Client: My target is an SMI1/KNR4 family protein from Bacillales. The site combines a largely hydrophobic helical surface with neighbouring strands and loops, and my design is an 82-residue minibinder.

Target sequence: MSWSNYERALILLEQNKEECDFVGERSELLIDKAEKELGIKFSKMYRHFLNSFGAGNFGSQEIYGVLQDDFENSSVPDAIWYTLTERKETGLPDKFLII

Starting binder: MTITTKDGITVIFDDEDAAIEATFTVESEKTRQKILTLLEQLVSQFENDEDNDEDLDDISPDVAGVIAGALIALDFLKENNQ

Predicted complex (target, then binder):
């Protein structure tokens, strides 16, 4: 399935770590708080990304994740903060997650 | 599923119960075409439930980031709608 392709992409990122910038591992507790804050169930693949990398850059590509548990006072690339901000400012439906 | 290519490439997957958006940086028109081709491949593999692995050994961090982001978005929709 697509999981094997995801794992291969992560292996390539590990081999090129010097061109990447990640905030680092996030605990399951923090990830659970993020889910509850948005009211969205995260997929296994996104949870793995958050747990392993947190958020950050793959060269010029940035994947938003979870920075901290004070979601309202966070910033780019915090996906929780960004999604909440879009809900407030644009009326983004609650089912949306932006990464 | 919607792919918007205005300033970068935005992949938006939405349905009744869930939606996810990922945006990828495009630095040149050549890069745009490479990313669009890759996204088309990944979407096709996802829609056909395939584990068709092309050789990824010669891939830059930018391309790897696109693959990771796209797969995360596709997997998110699958798990929340299945």
């Amino acid at each position: 399935m697509s999981w094997s392709n995801y794992e291969r992409a992560l292996i390539l990122l590990e081999q090129n770590k010097e061109e990447c910038d990640f905030v680092g591992e996030r605990s399951e507790l923090l990830i659970d708080k993020a889910e509850k804050e948005l009211g969205i169930k995260f997929s296994k693949m996104y949870r793995h990304f958050l747990n392993s990398f947190g958020a950050g850059n793959f060269g010029s590509q940035e994947i938003y994740g979870v920075l901290q548990d004070d979601f309202e006072n966070s910033s780019v690339p915090d996906a929780i903060w960004y999604t909440l901000t879009e809900r407030k400012e644009t009326g983004l439906p609650d089912k949306f997650l932006i990464i | 599923m919607t792919i918007t290519t205005k300033d970068g490439i935005t992949v938006i997957f939405d349905d009744e119960d869930a939606a996810i958006e990922a945006t990828f940086t495009v630095e040149s028109e050549k890069t745009r075409q490479k990313i669009l081709t890759l996204l088309e491949q990944l979407v096709s593999q996802f829609e056909n439930d395939e584990d068709n692995d092309e050789d990824l050994d010669d891939i830059s961090p930018d391309v790897a980031g696109v693959i990771a982001g796209a797969l995360i978005a596709l997997d998110f929709l699958k798990e929340n709608n299945q």

How do they fit together?

Consultant: The binder's second helix lies across target Y6, M45, F49 and F58, while its third strand pairs with the target backbone from K95 to I99. These structures and all binding effects, however plausible, are computed rather than measured. Each mutant is compared with the template, the best binder so far.

Client: What's the predicted binding outcome of F24Q with T25N?

Consultant: A large reduction. In the third strand, binder F24 rests against target Q61, and binder T25 hydrogen-bonds to target S60 and Q61. The mutant has no reliable placement on the target. Losing aromatic packing and a strand-favoring threonine may both matter, but their effects can't be separated.

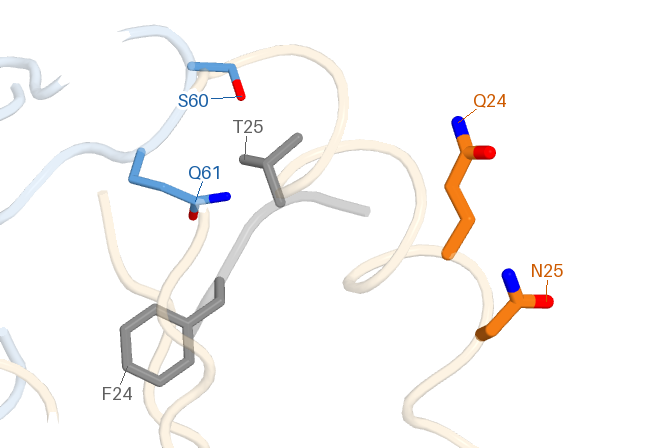
F24Q and T25N overlaid on the template's pose near target S60 and Q61, with old side chains gray, new ones orange and target residues blue. In every panel, a dashed line is a polar contact in that particular model; a bond that most other predictions lack is treated as absent in the text.

Client: Label D57T with I67R as a gain, a loss or neutral for binding.

Consultant: A large predicted loss. Binder loop residue D57 has no lasting contact, whereas I67, in the second helix, packs against target A9. No dependable complex emerges, perhaps because a long, charged arginine suits that small nonpolar patch poorly, though D57T could contribute.

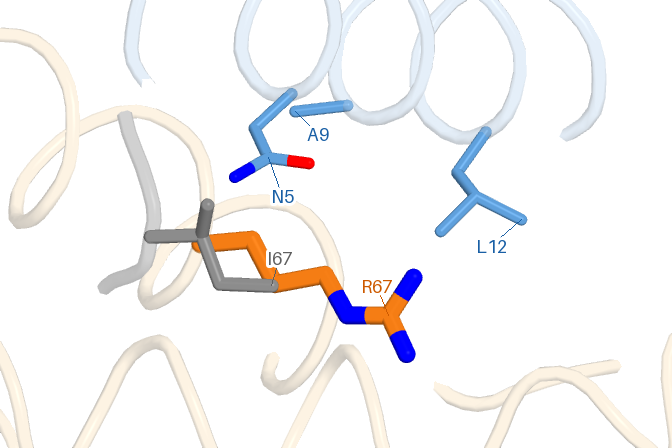
I67R beside target N5, A9 and L12.

Client: Tell me if A68V with G69A compromises binding.

Consultant: It doesn't; it strengthens predicted binding, and this mutant becomes the template. In the second helix, V68 keeps alanine's contacts with target Y6 and F58 and adds I63. Binder A69 also packs against target I63, which glycine only grazed. Together, these small nonpolar additions probably fill spare room, and alanine may also steady the helix.

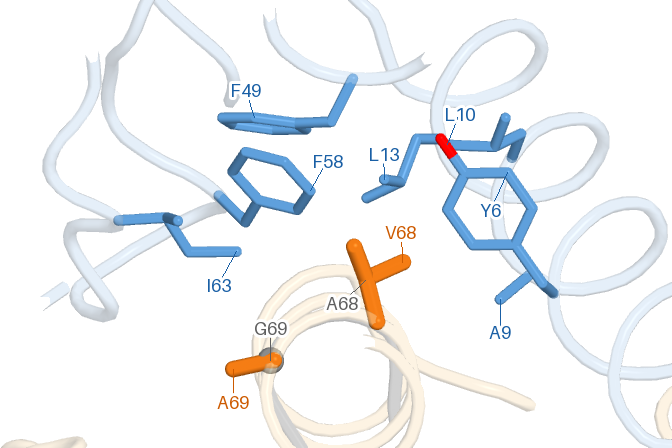
A68V and G69A among target Y6, F49, F58 and I63.

Client: What happens to binding with A19M and I20L?

Consultant: A predicted reduction. In the third strand, M19 still touches target F96 but loses alanine's backbone hydrogen bonds to target K95 and L97. Binder L20 keeps target L97 but lets go of I99, and binder E21 loses its backbone bond to target L97. The new shapes seem to disturb the strand pairing.

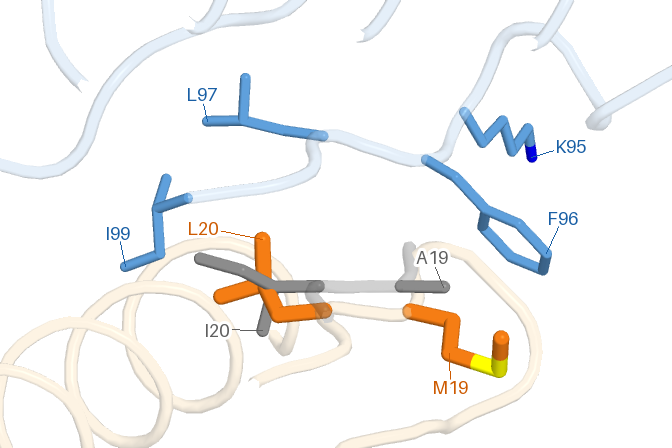
A19M and I20L alongside target K95, F96, L97 and I99.

Client: Is A19E with A69F a gain, a loss or neutral?

Consultant: A large loss in the prediction, with no trustworthy pose. Binder A19 normally pairs with the target strand, and A69 fits against target I63. Either a charge beside the pairing or a bulky ring beneath the helix could be responsible.

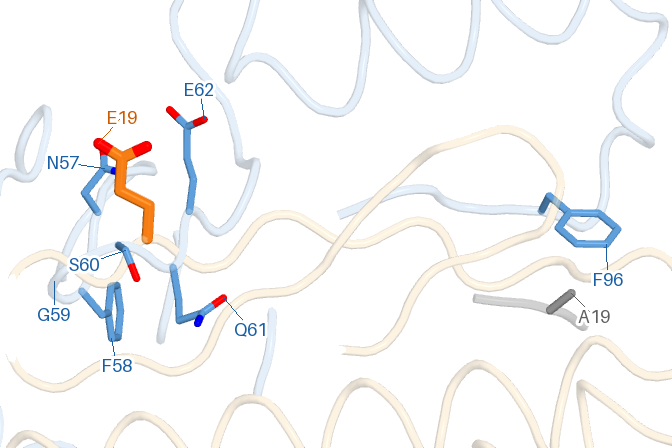
A19E overlaid on the template's pose, with target N57 through E62 and F96.

Client: Tell me if T23F compromises binding.

Consultant: Yes, predicted binding is severely compromised. Binder T23, in the third strand, only brushes target E62, yet the mutant can't be placed reliably. That faint contact doesn't explain the result; the ring may crowd the site or upset the binder's fold.

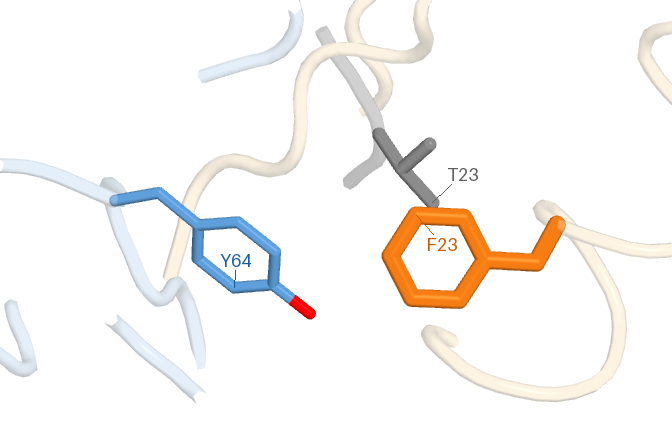
T23F overlaid on the template's pose near target Y64.

Client: What's the binding outcome of V68E with E79K?

Consultant: A large predicted reduction. Both sit in the second helix. Binder E68 still lies against target Y6, F58 and I63, probably burying a charge among nonpolar side chains. Binder K79 loses glutamate's packing with target S43 and K44 and its hydrogen bond to the K44 backbone. Either change could be costly.

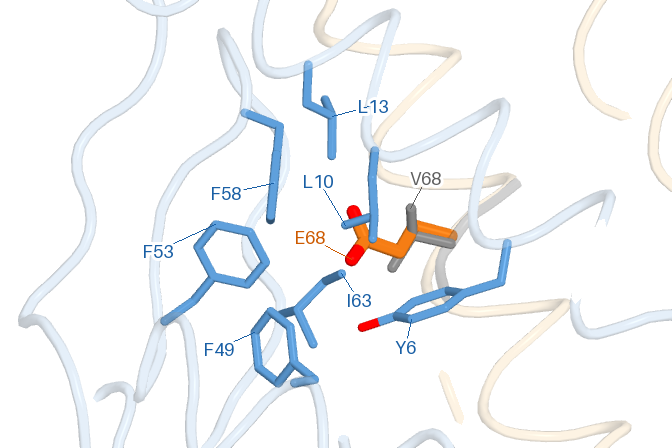
V68E among target Y6, F49, F58 and I63.

Client: How would you label D17F with L71Y: gain, loss or neutral?

Consultant: Loss, and predicted to be large. Binder D17, in a loop, just grazes target K95, while L71, in the second helix, lies against target N5 and Y6. The mutant's placement is uncertain. A rigid tyrosine ring may fit badly there, but D17F can't be excluded.

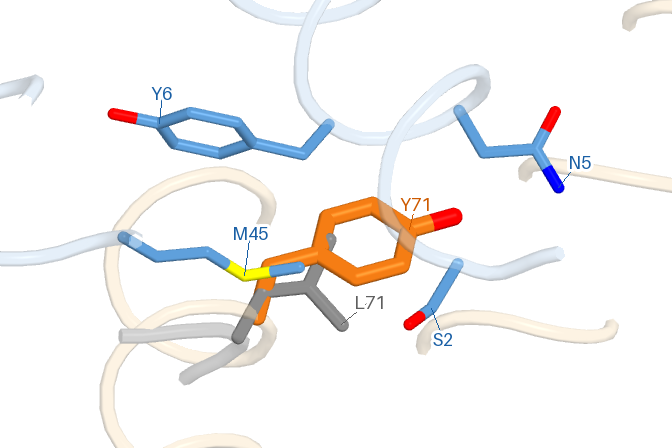
L71Y near target S2, N5, Y6 and M45.

Client: Does L71K alone compromise binding?

Consultant: Yes, the modelled binding falls sharply. Leucine's packing against target N5 and Y6 gives way to no well-defined complex. On this template, lysine apparently finds nothing to make up for the nonpolar contact it replaces.

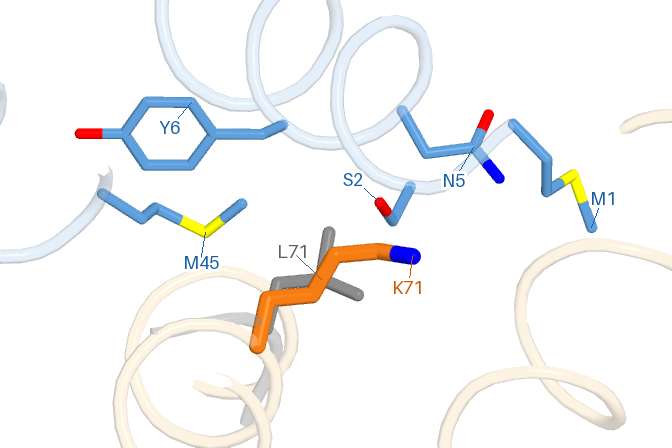
L71K near target M1, S2, N5, Y6 and M45.

Client: What's the expected binding outcome of A19Q?

Consultant: A reduction. Binder Q19 retains contact with target F96 and the backbone bond to L97, but loses the one to K95. As in the mutant containing A19M, binder I12 parts from target F96 and binder D15 from target K95. This single mutation suggests that a small residue at 19 lets the strands close up.

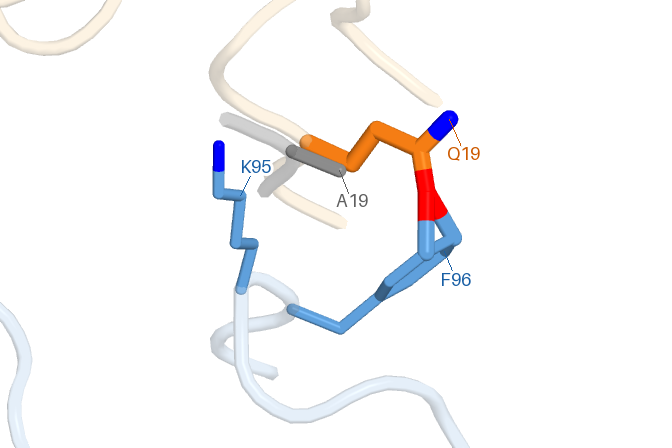
A19Q beside target K95 and F96.

Client: Label G8K with F46I as gain, loss or neutral.

Consultant: A predicted gain, so both join the template. Position 8, in the binder's second strand, has no stable target contact either way. In the first helix, I46 settles against target M1, which phenylalanine hardly reached. The binder loop adds backbone hydrogen bonds to target N5 and a salt bridge from D55 to target R8, while binder F24 leaves target Q61 and binder D62 loses its bond to the target S60 backbone. The binder may sit closer around the target's N-terminus, though neither mutation alone can be credited.

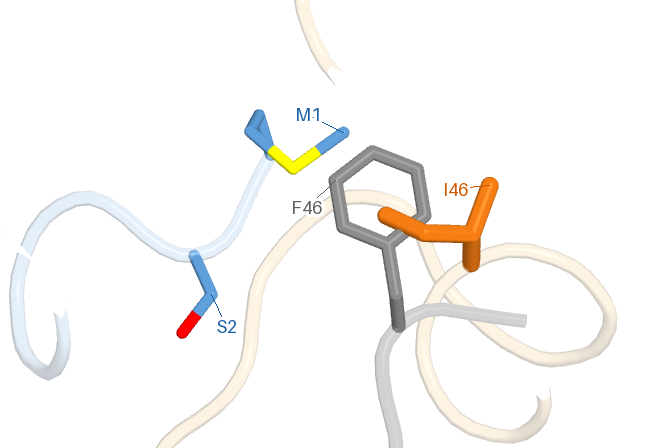
F46I beside target M1 and S2.

Client: Tell me if D62Y compromises binding.

Consultant: Yes, binding is predicted to weaken. On this template, neither residue at this loop position holds a target contact. Binder T23 even gains a backbone hydrogen bond to target Q61, so the contacts leave the decline unexplained.

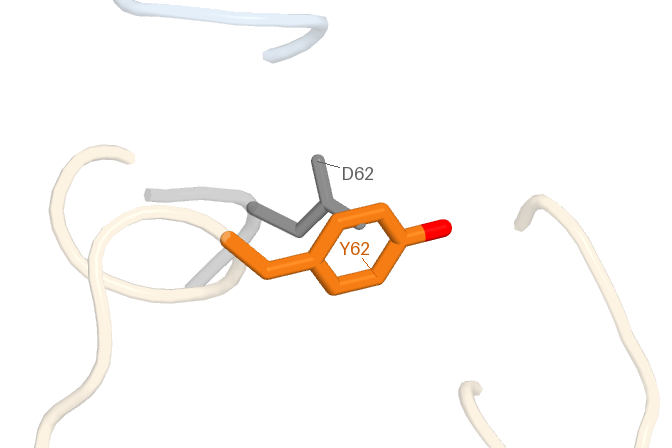
D62Y, with no target residue close enough to draw.

Client: What does E21W with I72K do to binding?

Consultant: It greatly reduces predicted binding, leaving no credible pose. Binder E21 pairs through its backbone with target L97 and I99, and I72, in the second helix, nestles among target M45, Y46, F49 and I99. Burying lysine in that hydrophobic cluster is a likely cause, although tryptophan may also disturb the strand.

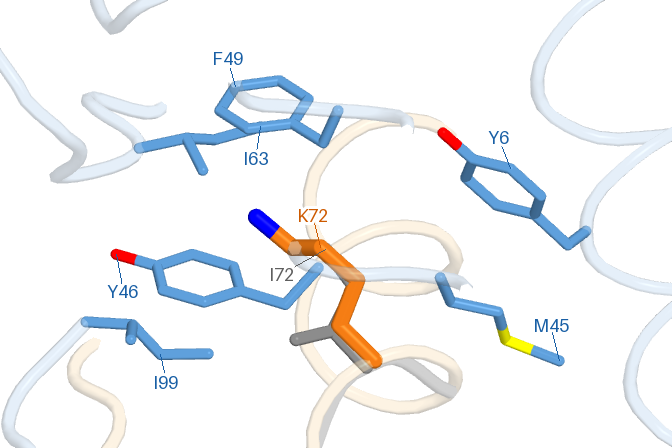
I72K among target M45, Y46, F49 and I99.

Client: Gain, loss or neutral for L74A?

Consultant: A large computed loss. Binder L74, in the second helix, packs against target M1, and alanine doesn't. Binder I46 loses that methionine too, and binder E21 loses target I98. Leucine may support both a nonpolar seat for target M1 and the binder's own packing.

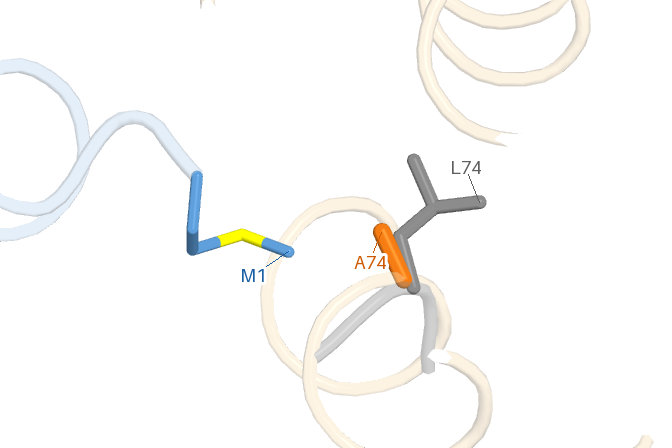
L74A beside target M1.

Client: Tell me whether E21R with G65F compromises binding.

Consultant: Yes, the prediction is weaker binding. Binder R21 preserves the strand contacts. In the second helix, G65 only skims the target, while F65 presses against a broad patch including target L13, F22, F58 and I63. However, binder T25 and E27 lose hydrogen bonds to target S60, and binder D55 loses its salt bridge. The ring plausibly wedges the surfaces apart.

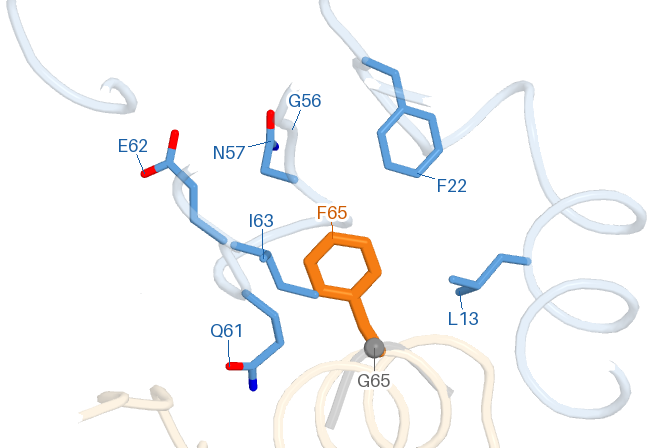
G65F among target L13, F22, Q61 and I63.

Client: What's the binding outcome of E27H with G65E?

Consultant: A predicted reduction. Binder loop residue H27 keeps the hydrogen bond to target S60 and adds packing there. Binder E65 reaches target F22 and bonds to the backbone of target F58 and I63. Those bonds may not repay the cost of stripping water from glutamate. Both larger residues at 65 add contacts in poorer mutants, though neither appears alone.

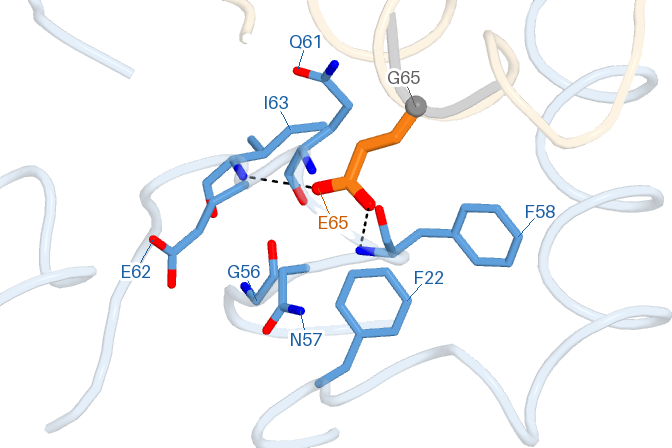
G65E among target F22, F58, Q61 and I63.

Client: Label D51I with K78Y as gain, loss or neutral.

Consultant: Neutral in the prediction, so the template stays. In the second helix, Y78 touches target M1 as lysine did. In the loop, where D51 made little contact, I51 packs against target N5 and forms backbone hydrogen bonds to N5 and R8. Binder E54 and L56 lose their bonds to target N5, and the salt bridge passes from binder D55 to D53. The exchanges appear to cancel.

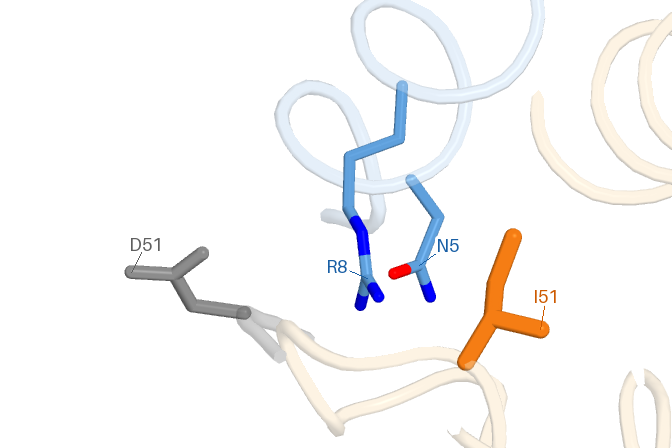
D51I near target N5 and R8, with the old binder overlaid on the new pose.

Client: Tell me if L71K compromises binding on the current template.

Consultant: It doesn't; predicted binding strengthens, and the mutation is kept. Leucine touches target N5, Y6 and M45. Lysine keeps the latter two, adds target M1 and hydrogen-bonds to the target S2 backbone. Its carbon chain can pack while its charged tip finds a polar partner. The same mutation fares very badly without G8K and F46I, so that pair may arrange the interface to receive it.

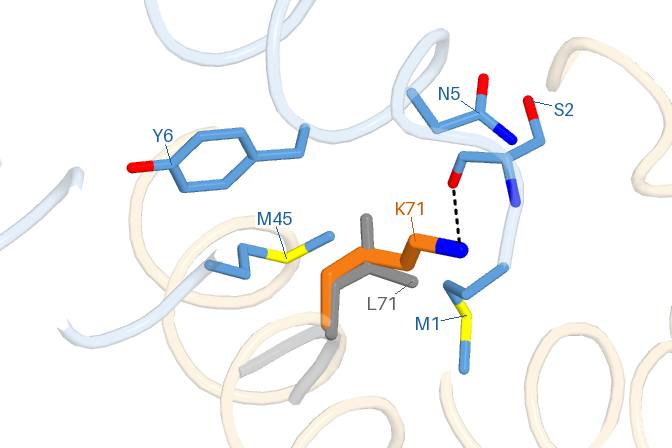
L71K among target M1, S2, Y6 and M45.

Client: What's the binding outcome of D75Q?

Consultant: A reduction in modelled binding. In the second helix, Q75 still lies against target M1 and M45 but loses aspartate's hydrogen bonds to target S43 and the M45 backbone. Binder K78 and E79 also lose packing. A short, negative side chain probably suits the start of this target helix, where backbone amides lack partners.

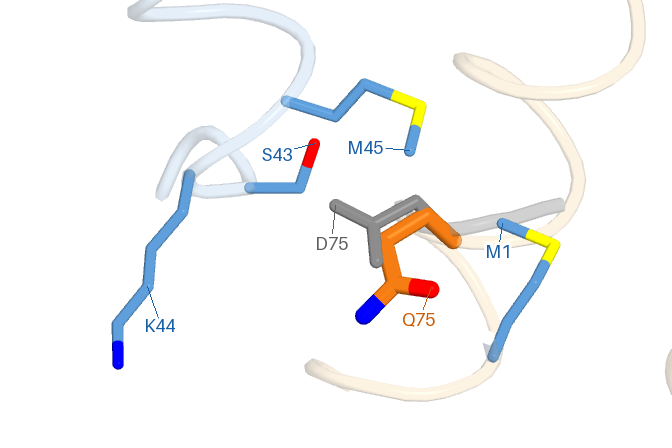
D75Q beside target M1, S43, K44 and M45.

Client: Which design is best overall?

Consultant: The one carrying G8K, F46I, A68V, G69A and L71K. Its predicted binding is far better than the starting binder's, and its interface is modelled with confidence.

Final binder: MTITTKDKITVIFDDEDAAIEATFTVESEKTRQKILTLLEQLVSQIENDEDNDEDLDDISPDVAGVIVAAKIALDFLKENNQ

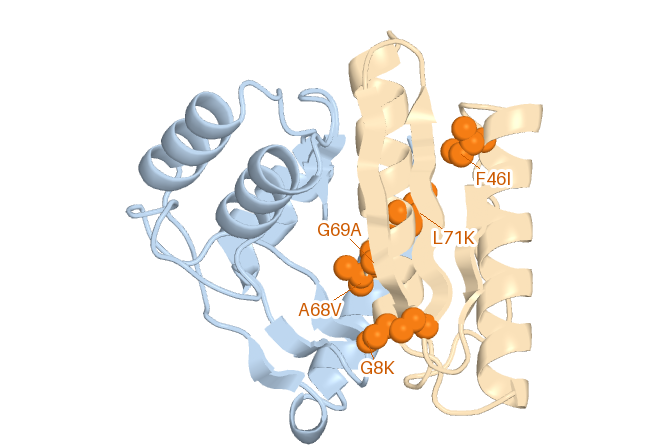
The final complex, with the target pale blue, the binder pale orange and side chains that differ from the start as orange spheres.

Client: So what does this target want from a binder?

Consultant: The predictions favor a closely fitted helix beside a paired strand. On the binder helix, that means modest nonpolar residues, V68 and A69, against target I63, with hydrophobic I67 and I72 alongside and a short acidic D75 near target S43. On the binder strand, they favor a small A19, intact backbone pairing at 19 and 21, and keeping T23 and the polar contacts of T25. Around target M1, they favor binder I46 and L74, with K71 helping only in the template carrying G8K and F46I.

They disfavor charges in the hydrophobic center, longer side chains at binder position 19 and bulk at 65 or 69, though much of that evidence comes from paired mutations. Extra contacts seem to help only when the surrounding fit survives.